# Side-chain replacements in a nanobody against a Carboxydothermus protein

The target was a putative Se/S carrier protein-like domain-containing protein from Carboxydothermus.

Target sequence: MRELVFLTFPSIHHLLQLEDILKEKSFKFQMIPLPREIRSDCGTCLLIEKEATENILTLAQKQGIPVEGVYPVTDEKKIRFYQKLFSLM

Starting nanobody, numbered sequentially along the chain: QVQLVESGGGLVQAGDSLRLSCAASGRKTLRIPSGWFRQALGKEREFVAVIIYFNGNTYYTDSVKGRFTISRDNAKNTVYLQMNSLKPEDTAVYYCARSEYYDKYRYYEPEEYNYWGQGTQVTVSS

This is the structural model for those sequences.
């Protein structure tokens, strides 16, 4: 079972900056609506693999892209839903 | 399981320094926030300091700013709290804490931390 993480950002512009880098470097991700249980100024977040999280955070830091929050997907009722969304790449 | 073990506590006089260490062992987990909380007798556990692993940012409660410094040694998987100019008010059991979870609005709340040490006593006499 693939473990997933939400990344949140101060704005959509920051999310899109990181998305461009992830595409260029062939990281797997999905842009999704912010889950209701997470508070953020941006209503969109990135869904990524847990195994890739440290690498992606390092890339964001190197490019000066702020990350607001990091949230492992742990809600058992929603794990399957997010895994399906992630596989639709 | 992750185990956190604090060391370095003790009895000192006001104005002295101590360095606390928190060594982590066991299963590898995401290393996002690592921090220190303290609990004085008859009080609730309160935030002291945190270091955010991926960007190196540090945050402190107001009463310790300028006196305490949090740092890390990634090779040893260890976080430190250097406590200078200690005051009797700093007397407490100090707990290290760690989480795989980071919320920039809630990092000072104990409920946001998954892993805790057993604590080390720091006593500062006048």
């Amino acid at each position: 079972m693939r473990e997933l993480v939400f990344l949140t950002f101060p704005s959509i512009h920051h999310l899109l900056q990181l998305e461009d880098i992830l595409k260029e470097k062939s990281f797997k991700f999905q842009m999704i609506p912010l889950p209701r249980e997470i508070r953020s100024d941006c209503g969109t977040c990135l869904l990524i693999e847990k195994e890739a999280t440290e690498n992606i955070l390092t890339l964001a830091q190197k490019q000066g892209i702020p990350v607001e929050g990091v949230y492992p997907v742990t809600d058992e009722k929603k794990i399957r839903f997010y895994q399906k969304l992630f596989s639709l790449m | 399981q992750v185990q956190l073990v604090e060391s370095g506590g003790g009895l000192v006089q006001a104005g002295d320094s101590l360095r606390l260490s928190c060594a982590a062992s066991g299963r590898k987990t995401l290393r996002i926030p690592s921090g220190w909380f303290r609990q004085a007798l008859g009080k609730e556990r309160e935030f002291v300091a945190v270091i955010i692993y991926f960007n190196g940012n540090t945050y402190y409660t107001d009463s310790v700013k300028g006196r305490f410094t949090i740092s890390r040694d990634n090779a040893k998987n260890t976080v430190y709290l250097q406590m200078n100019s200690l005051k009797p008010e700093d007397t407490a059991v100090y707990y290290c804490a760690r989480s795989e979870y980071y919320d920039k609005y809630r990092y000072y709340e104990p409920e946001e931390y998954n892993y805790w040490g057993q604590g080390t006593q720091v006593t500062v006499s006048s």

All structures and binding effects described here were computed rather than measured.

## K104N

The first candidate replaced the binder's Lys104, in CDR3, which packed against target Glu68 and formed a salt bridge with it. Predicted binding after K104N was reduced, and the starting sequence remained the working design. Asn104 could not be placed with confidence, so its contacts were unknown, although a short, neutral amide would be a poor substitute for lysine beside a carboxylate.

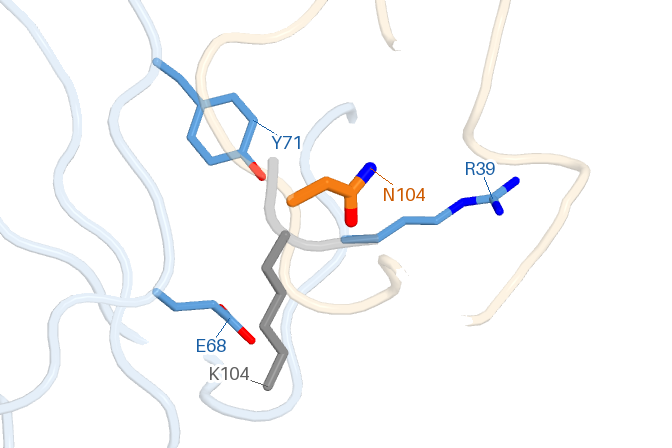
K104N with target Arg39, Glu68 and Tyr71, showing the old side chain in gray, the new one in orange and the target's residues in blue. The close-ups each come from a single predicted structure, whose polar contacts are dashed; the text goes by what most predictions agree on, which may be fewer bonds.

## F54W

In CDR2, the binder's Phe54 lay against Leu57 on a target helix and Val70 on a target strand. With F54W, the complex was predicted to be much more stable, and this became the working design. Trp54 kept both contacts and also reached Val67, while binder Arg31 gained packing against target Glu54. The larger indole probably covered this hydrophobic patch more completely than a phenyl ring could.

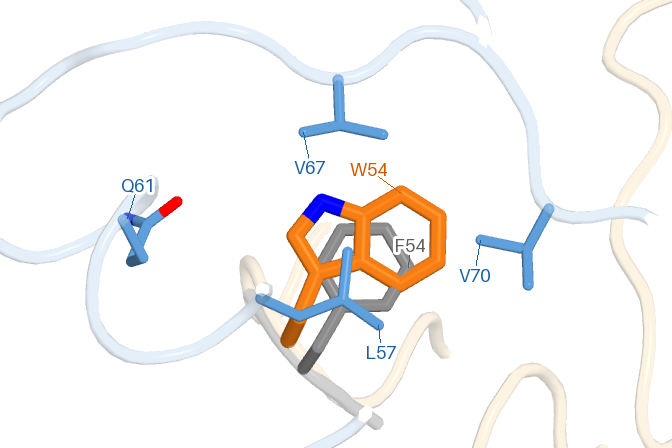
F54W with target Leu57, Gln61, Val67 and Val70.

## L30I

Leu30, in the binder's CDR1, rested on the target's helical residues Lys50 and Thr53. Introducing L30I severely impaired modelled binding, and leucine was kept. Ile30 lost both contacts and only grazed target Glu54, and binder Arg31 no longer packed on that glutamate. Since the two isomers are similarly hydrophobic, the difficulty was presumably how this particular shape fitted against the helix.

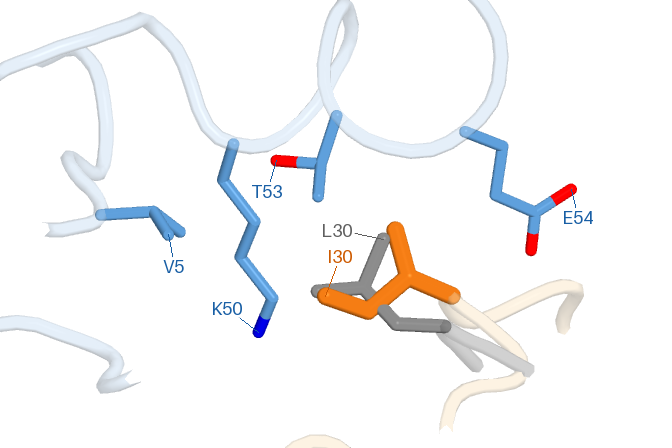
L30I with target Val5, Lys50, Thr53 and Glu54.

## P33A

The binder's Pro33, also in CDR1, had no persistent contact with the target. The P33A variant's affinity was estimated to be higher than that of the working design, and it was carried forward alongside Trp54. Ala33 made no steady contact either, but packing against target Glu54 passed from binder Arg31 to Leu30. Removing the proline's backbone constraint may have let the loop settle differently, an indirect effect that the contacts alone could not establish.

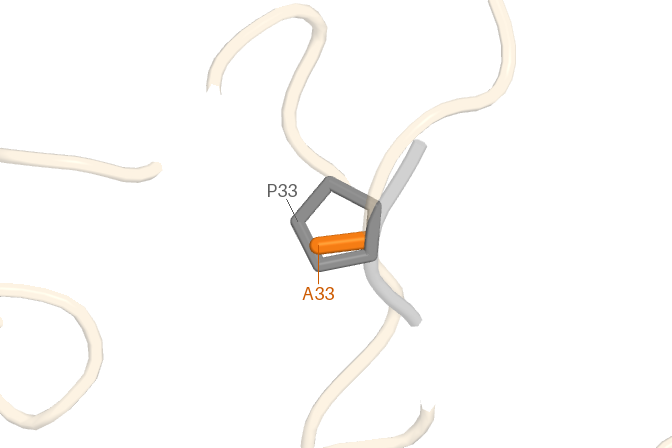
P33A, with no target residue close enough to be drawn.

## N55Y

Next to Trp54 in CDR2, the binder's Asn55 only brushed target Gln61. N55Y was predicted to be strongly affinity-lowering and was dropped. Yet Tyr55 packed on target Gln61 and Pro66 and hydrogen-bonded to the backbone of Ile65. These added contacts did not explain the loss; accommodating a bulky ring here may have cost more than they returned.

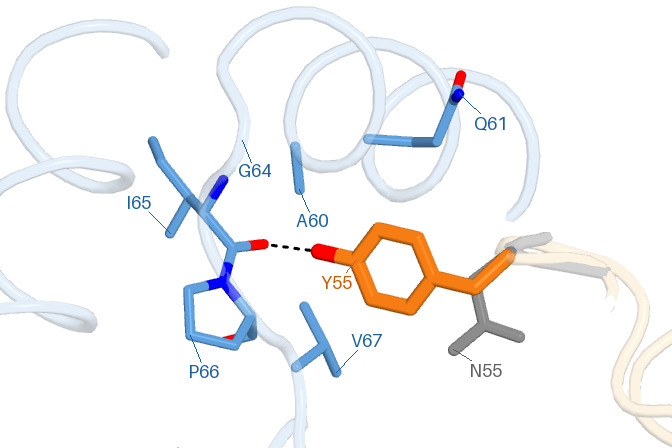
N55Y with target Gln61, Ile65, Pro66 and Val67.

## Y101R

In CDR3, the binder's Tyr101 packed on target Tyr71 and Pro72 and formed a hydrogen bond with Thr74. Computed binding improved after Y101R, so Arg101 joined Trp54 and Ala33 in the working design. The arginine retained only the packing against Tyr71, which left the gain without an obvious explanation in the contacts. A guanidinium group can interact favorably with an aromatic ring, and that may have contributed.

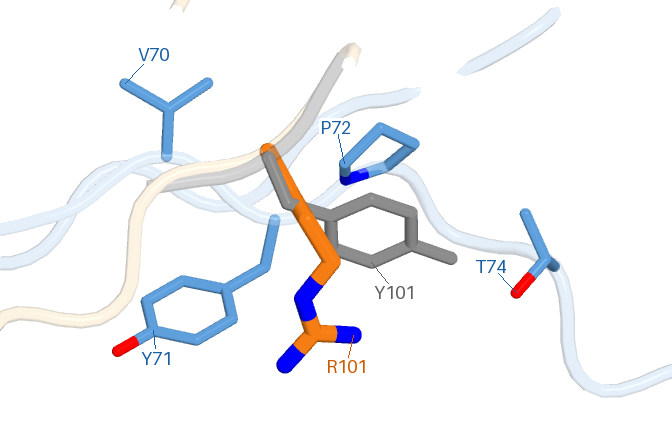
Y101R with target Val70, Tyr71, Pro72 and Thr74.

## Y102V

The binder's Tyr102 held the target strand through a main-chain hydrogen bond to Val70. With Y102V, the complex was expected to be less stable, and tyrosine stayed. Val102 preserved that bond and added packing on target Gly69 and Val70, so no lost contact accounted for the result. A small, branched side chain may have supported the CDR3 conformation less well than a ring.

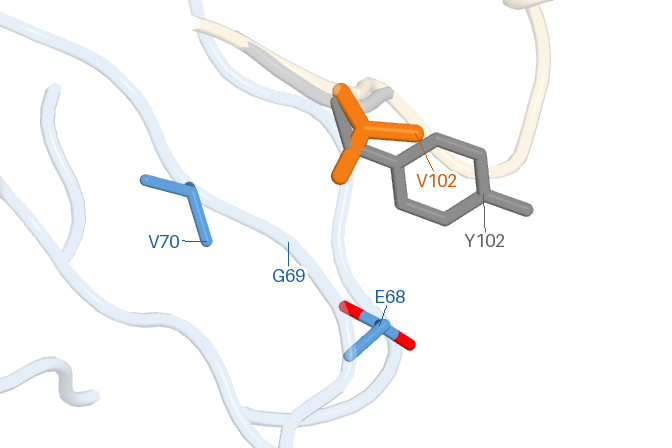
Y102V with target Glu68, Gly69 and Val70.

## Y102H

Another candidate put histidine in place of Tyr102, whose link to the target was the backbone bond with Val70. When introduced into the binder, Y102H had little effect on predicted binding, and the working design stood. His102 made the same bond. Because valine had made it too, the comparison suggested that a flat, aromatic side chain helped here, while the tyrosine hydroxyl was dispensable.

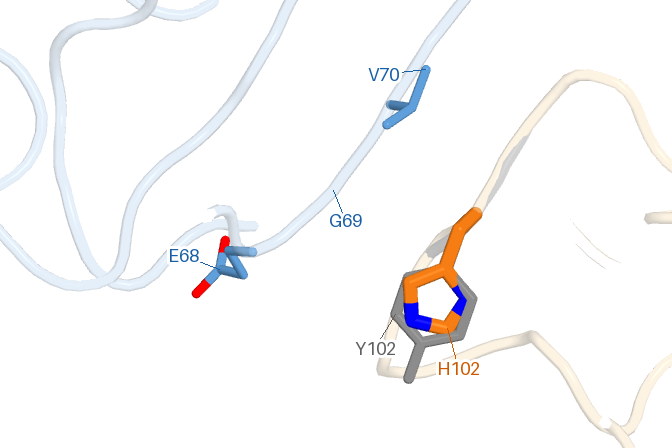
Y102H with target Glu68, Gly69 and Val70.

## R31S

Binder Arg31, in CDR1, had formed a salt bridge with target Glu54 in the starting design, but now engaged it only through a backbone hydrogen bond. The R31S variant's estimated affinity was close to that of the working design, which kept its arginine. Ser31 maintained the bond, implying that the long, charged side chain had been contributing little.

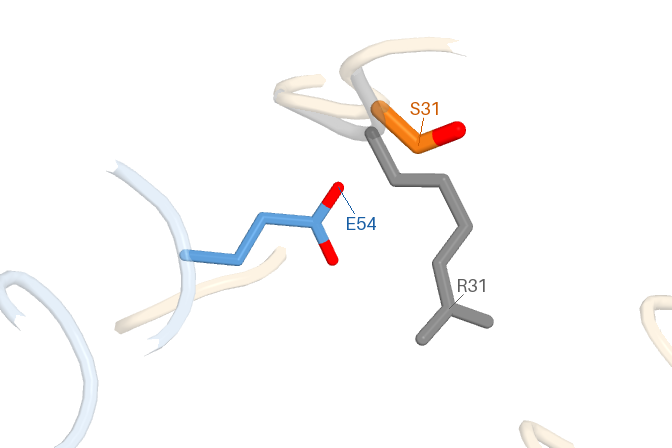
R31S with target Glu54.

## R31A

Alanine was next tried in place of binder Arg31, at the same main-chain contact with target Glu54. R31A was predicted to preserve affinity and was not adopted. Ala31 still made the hydrogen bond. With only a methyl group left, the result argued that the serine hydroxyl had not been standing in for arginine either.

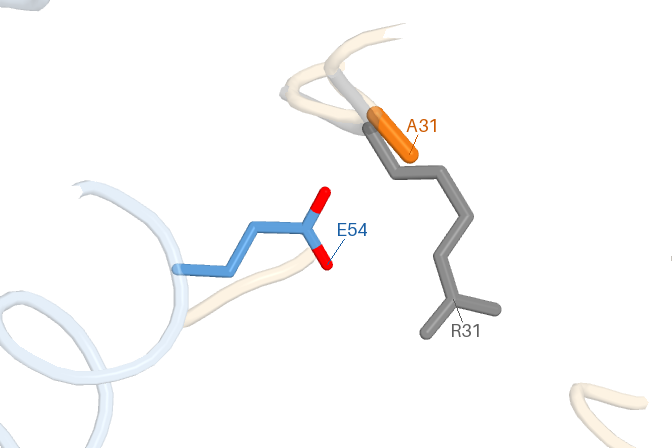
R31A with target Glu54.

## R31H

This replacement put an imidazole on binder residue 31, where the arginine's backbone bonded to target Glu54. Modelled binding after R31H was essentially unchanged, as was the working design. His31 kept the bond and added no contact, so the site appeared to have room for a ring but no particular use for one.

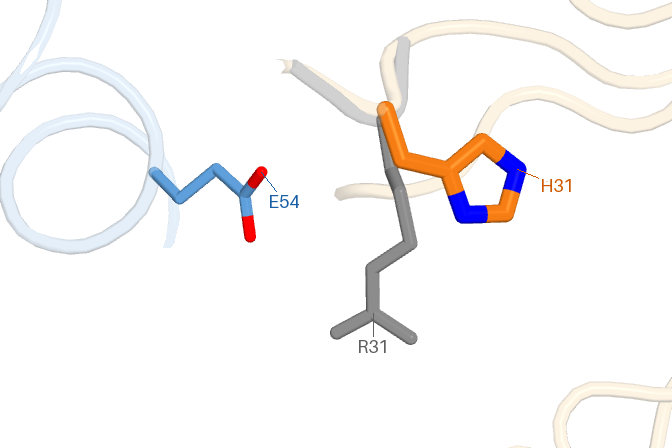
R31H with target Glu54.

## L30R

In the working design, binder Leu30 packed against target Lys50, Thr53 and Glu54. Once the binder acquired L30R, the complex was computed to be less stable, and the candidate was set aside. Arg30 gave up that packing and brought a positive charge close to Lys50, while the backbone bond from binder Arg31 to Glu54 disappeared. Binder Tyr53 gained contact with Glu54, and Arg101 with Pro72, but these apparently did not offset the lost fit and likely repulsion.

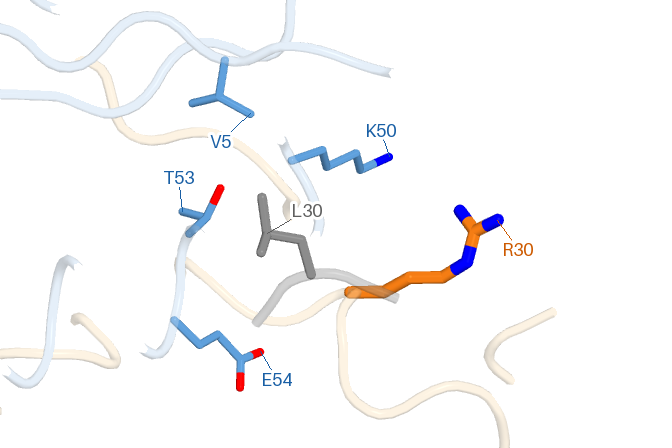
L30R with target Val5, Lys50, Thr53 and Glu54.

## L30M

Methionine was then substituted for binder Leu30 on the helical surface formed by target Lys50, Thr53 and Glu54. L30M made no appreciable difference to predicted binding, and leucine remained. Met30 packed on the same residues, and binder Arg101 picked up target Pro72. A flexible, nonpolar chain could evidently reproduce the leucine's fit.

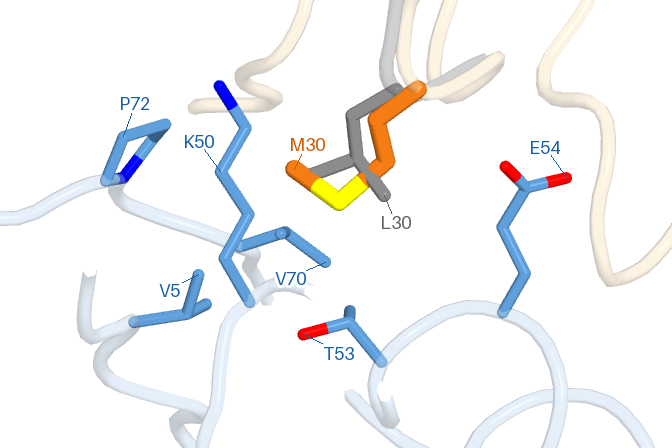
L30M with target Lys50, Thr53, Glu54 and Val70.

## L30T

Threonine offered a smaller, more polar alternative to binder Leu30 against target Lys50, Thr53 and Glu54. The L30T variant's affinity was estimated to be about that of the working design, which was retained. Thr30 lost Lys50 but stayed on Thr53 and Glu54, and binder Arg101 again reached Pro72. Threonine branches at the beta carbon, as isoleucine does, so branching alone seemed unlikely to explain L30I, although that replacement had been made in an earlier background.

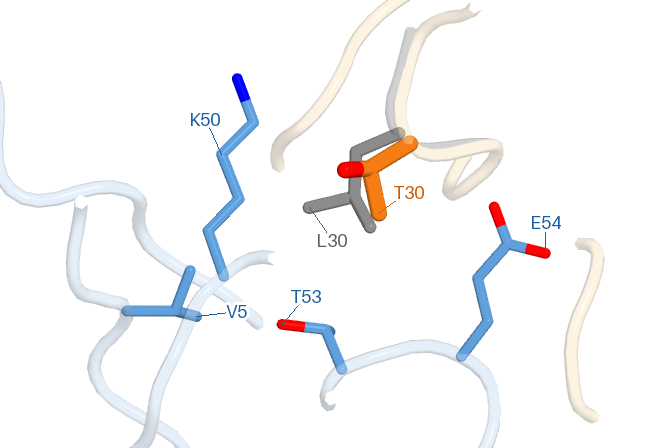
L30T with target Val5, Lys50, Thr53 and Glu54.

## E100Q

The binder's Glu100, in CDR3, formed a salt bridge with target Lys50. E100Q came out as affinity-preserving in the predictions, and glutamate was kept. Gln100 hydrogen-bonded to the same lysine, suggesting that a polar partner of this length was sufficient without a formal negative charge.

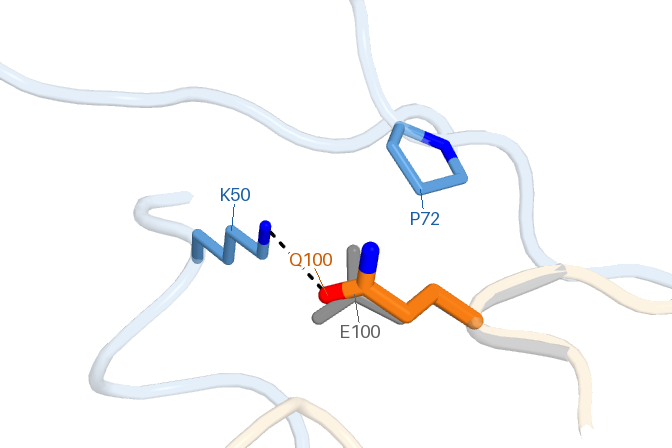
E100Q with target Lys50 and Pro72.

## L30K

Lysine was tried in place of binder Leu30, which lay across target Lys50, Thr53 and Glu54. Predicted binding fell after L30K, leaving the working design as it was. Lys30 made only glancing contact with Glu54, and binder Arg31 lost its backbone bond there, though Arg101 gained Pro72. A positive charge probably sat poorly near Lys50. More generally, every unfavorable replacement at this position had lost contact with Thr53, whereas the tolerated ones had kept it.

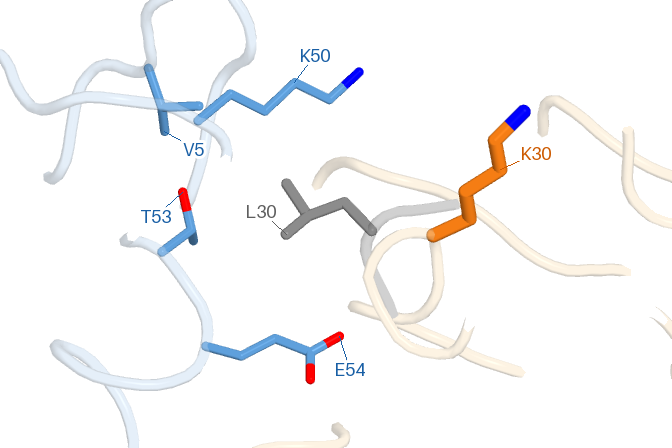
L30K with target Val5, Lys50, Thr53 and Glu54.

## W54E

The binder's Trp54 covered target Leu57, Val67 and Val70. With W54E, the modelled complex was far less stable, and tryptophan was retained. Glu54 of the binder touched only Leu57. In CDR3, Tyr105 lost its hydrogen bond to target Asp41, while Arg101 and Tyr102 gained packing on Pro72 and Glu68, respectively. Uncovering the valines and placing a carboxylate on a nonpolar surface were the likely costs, consistent with tryptophan's earlier advantage over phenylalanine.

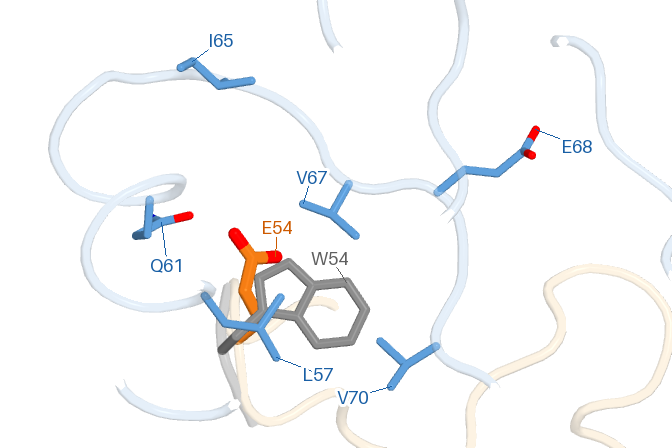
W54E with target Leu57, Val67, Glu68 and Val70.

## R31L

Leucine brought a hydrophobic side chain to binder position 31, where arginine bonded to target Glu54 through its backbone. Introducing R31L left computed binding about the same, and it was not taken forward. Leu31 kept the bond and also packed against Glu54, to no evident benefit. As with serine, alanine and histidine, the main chain seemed to supply what mattered.

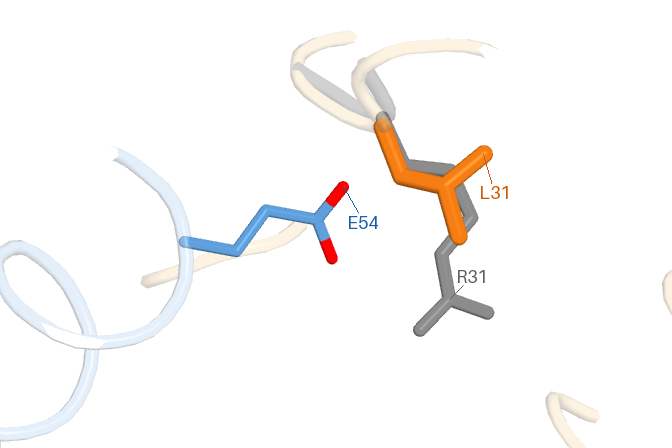
R31L with target Glu54.

## The final design and what the target favored

The best design overall carried P33A, F54W and Y101R. It was predicted to bind far better than the starting nanobody, and its interface was modelled with confidence.

Final sequence: QVQLVESGGGLVQAGDSLRLSCAASGRKTLRIASGWFRQALGKEREFVAVIIYWNGNTYYTDSVKGRFTISRDNAKNTVYLQMNSLKPEDTAVYYCARSERYDKYRYYEPEEYNYWGQGTQVTVSS

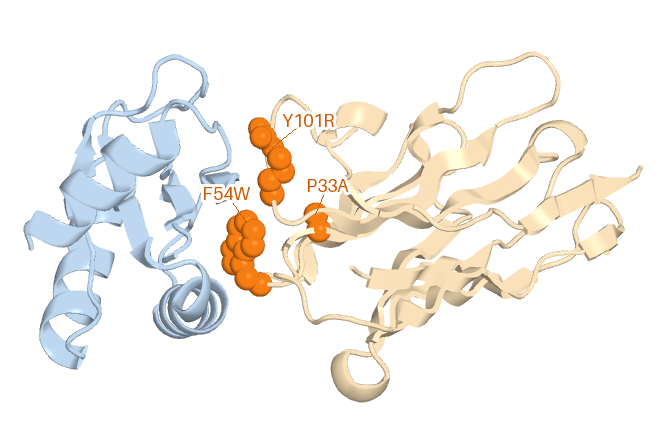
The whole final complex, with the target in pale blue, the binder in pale orange and the side chains that differ from the start as orange spheres.

Above all, the predictions favored a large aromatic side chain at binder position 54, covering target Leu57, Val67 and Val70, with binder Ile32 also resting on Val70. Along the target helix, they favored an uncharged residue at position 30 that stayed against Thr53, with leucine, methionine and threonine all serving. Position 31 contributed a backbone bond to target Glu54 and accepted every side chain tried, while alanine was preferred to proline at 33.

In CDR3, either glutamate or glutamine at 100 suited target Lys50, and arginine was preferred to tyrosine at 101, against Tyr71. Position 102 bonded to the Val70 backbone and did best with an aromatic ring. Lysine at 104, which paired with target Asp41 and Glu68 in the final model, was favored over asparagine. Binder Asp103 on Tyr71 and Tyr105 on Arg39 and Asp41 completed the interface, though neither was varied.

The predictions argued against glutamate at binder position 54, isoleucine or a positive charge at 30, tyrosine at 55 and valine at 102. Those last two replacements both added contacts and still lowered predicted affinity, so touching more of this target was not in itself a sign of a better design.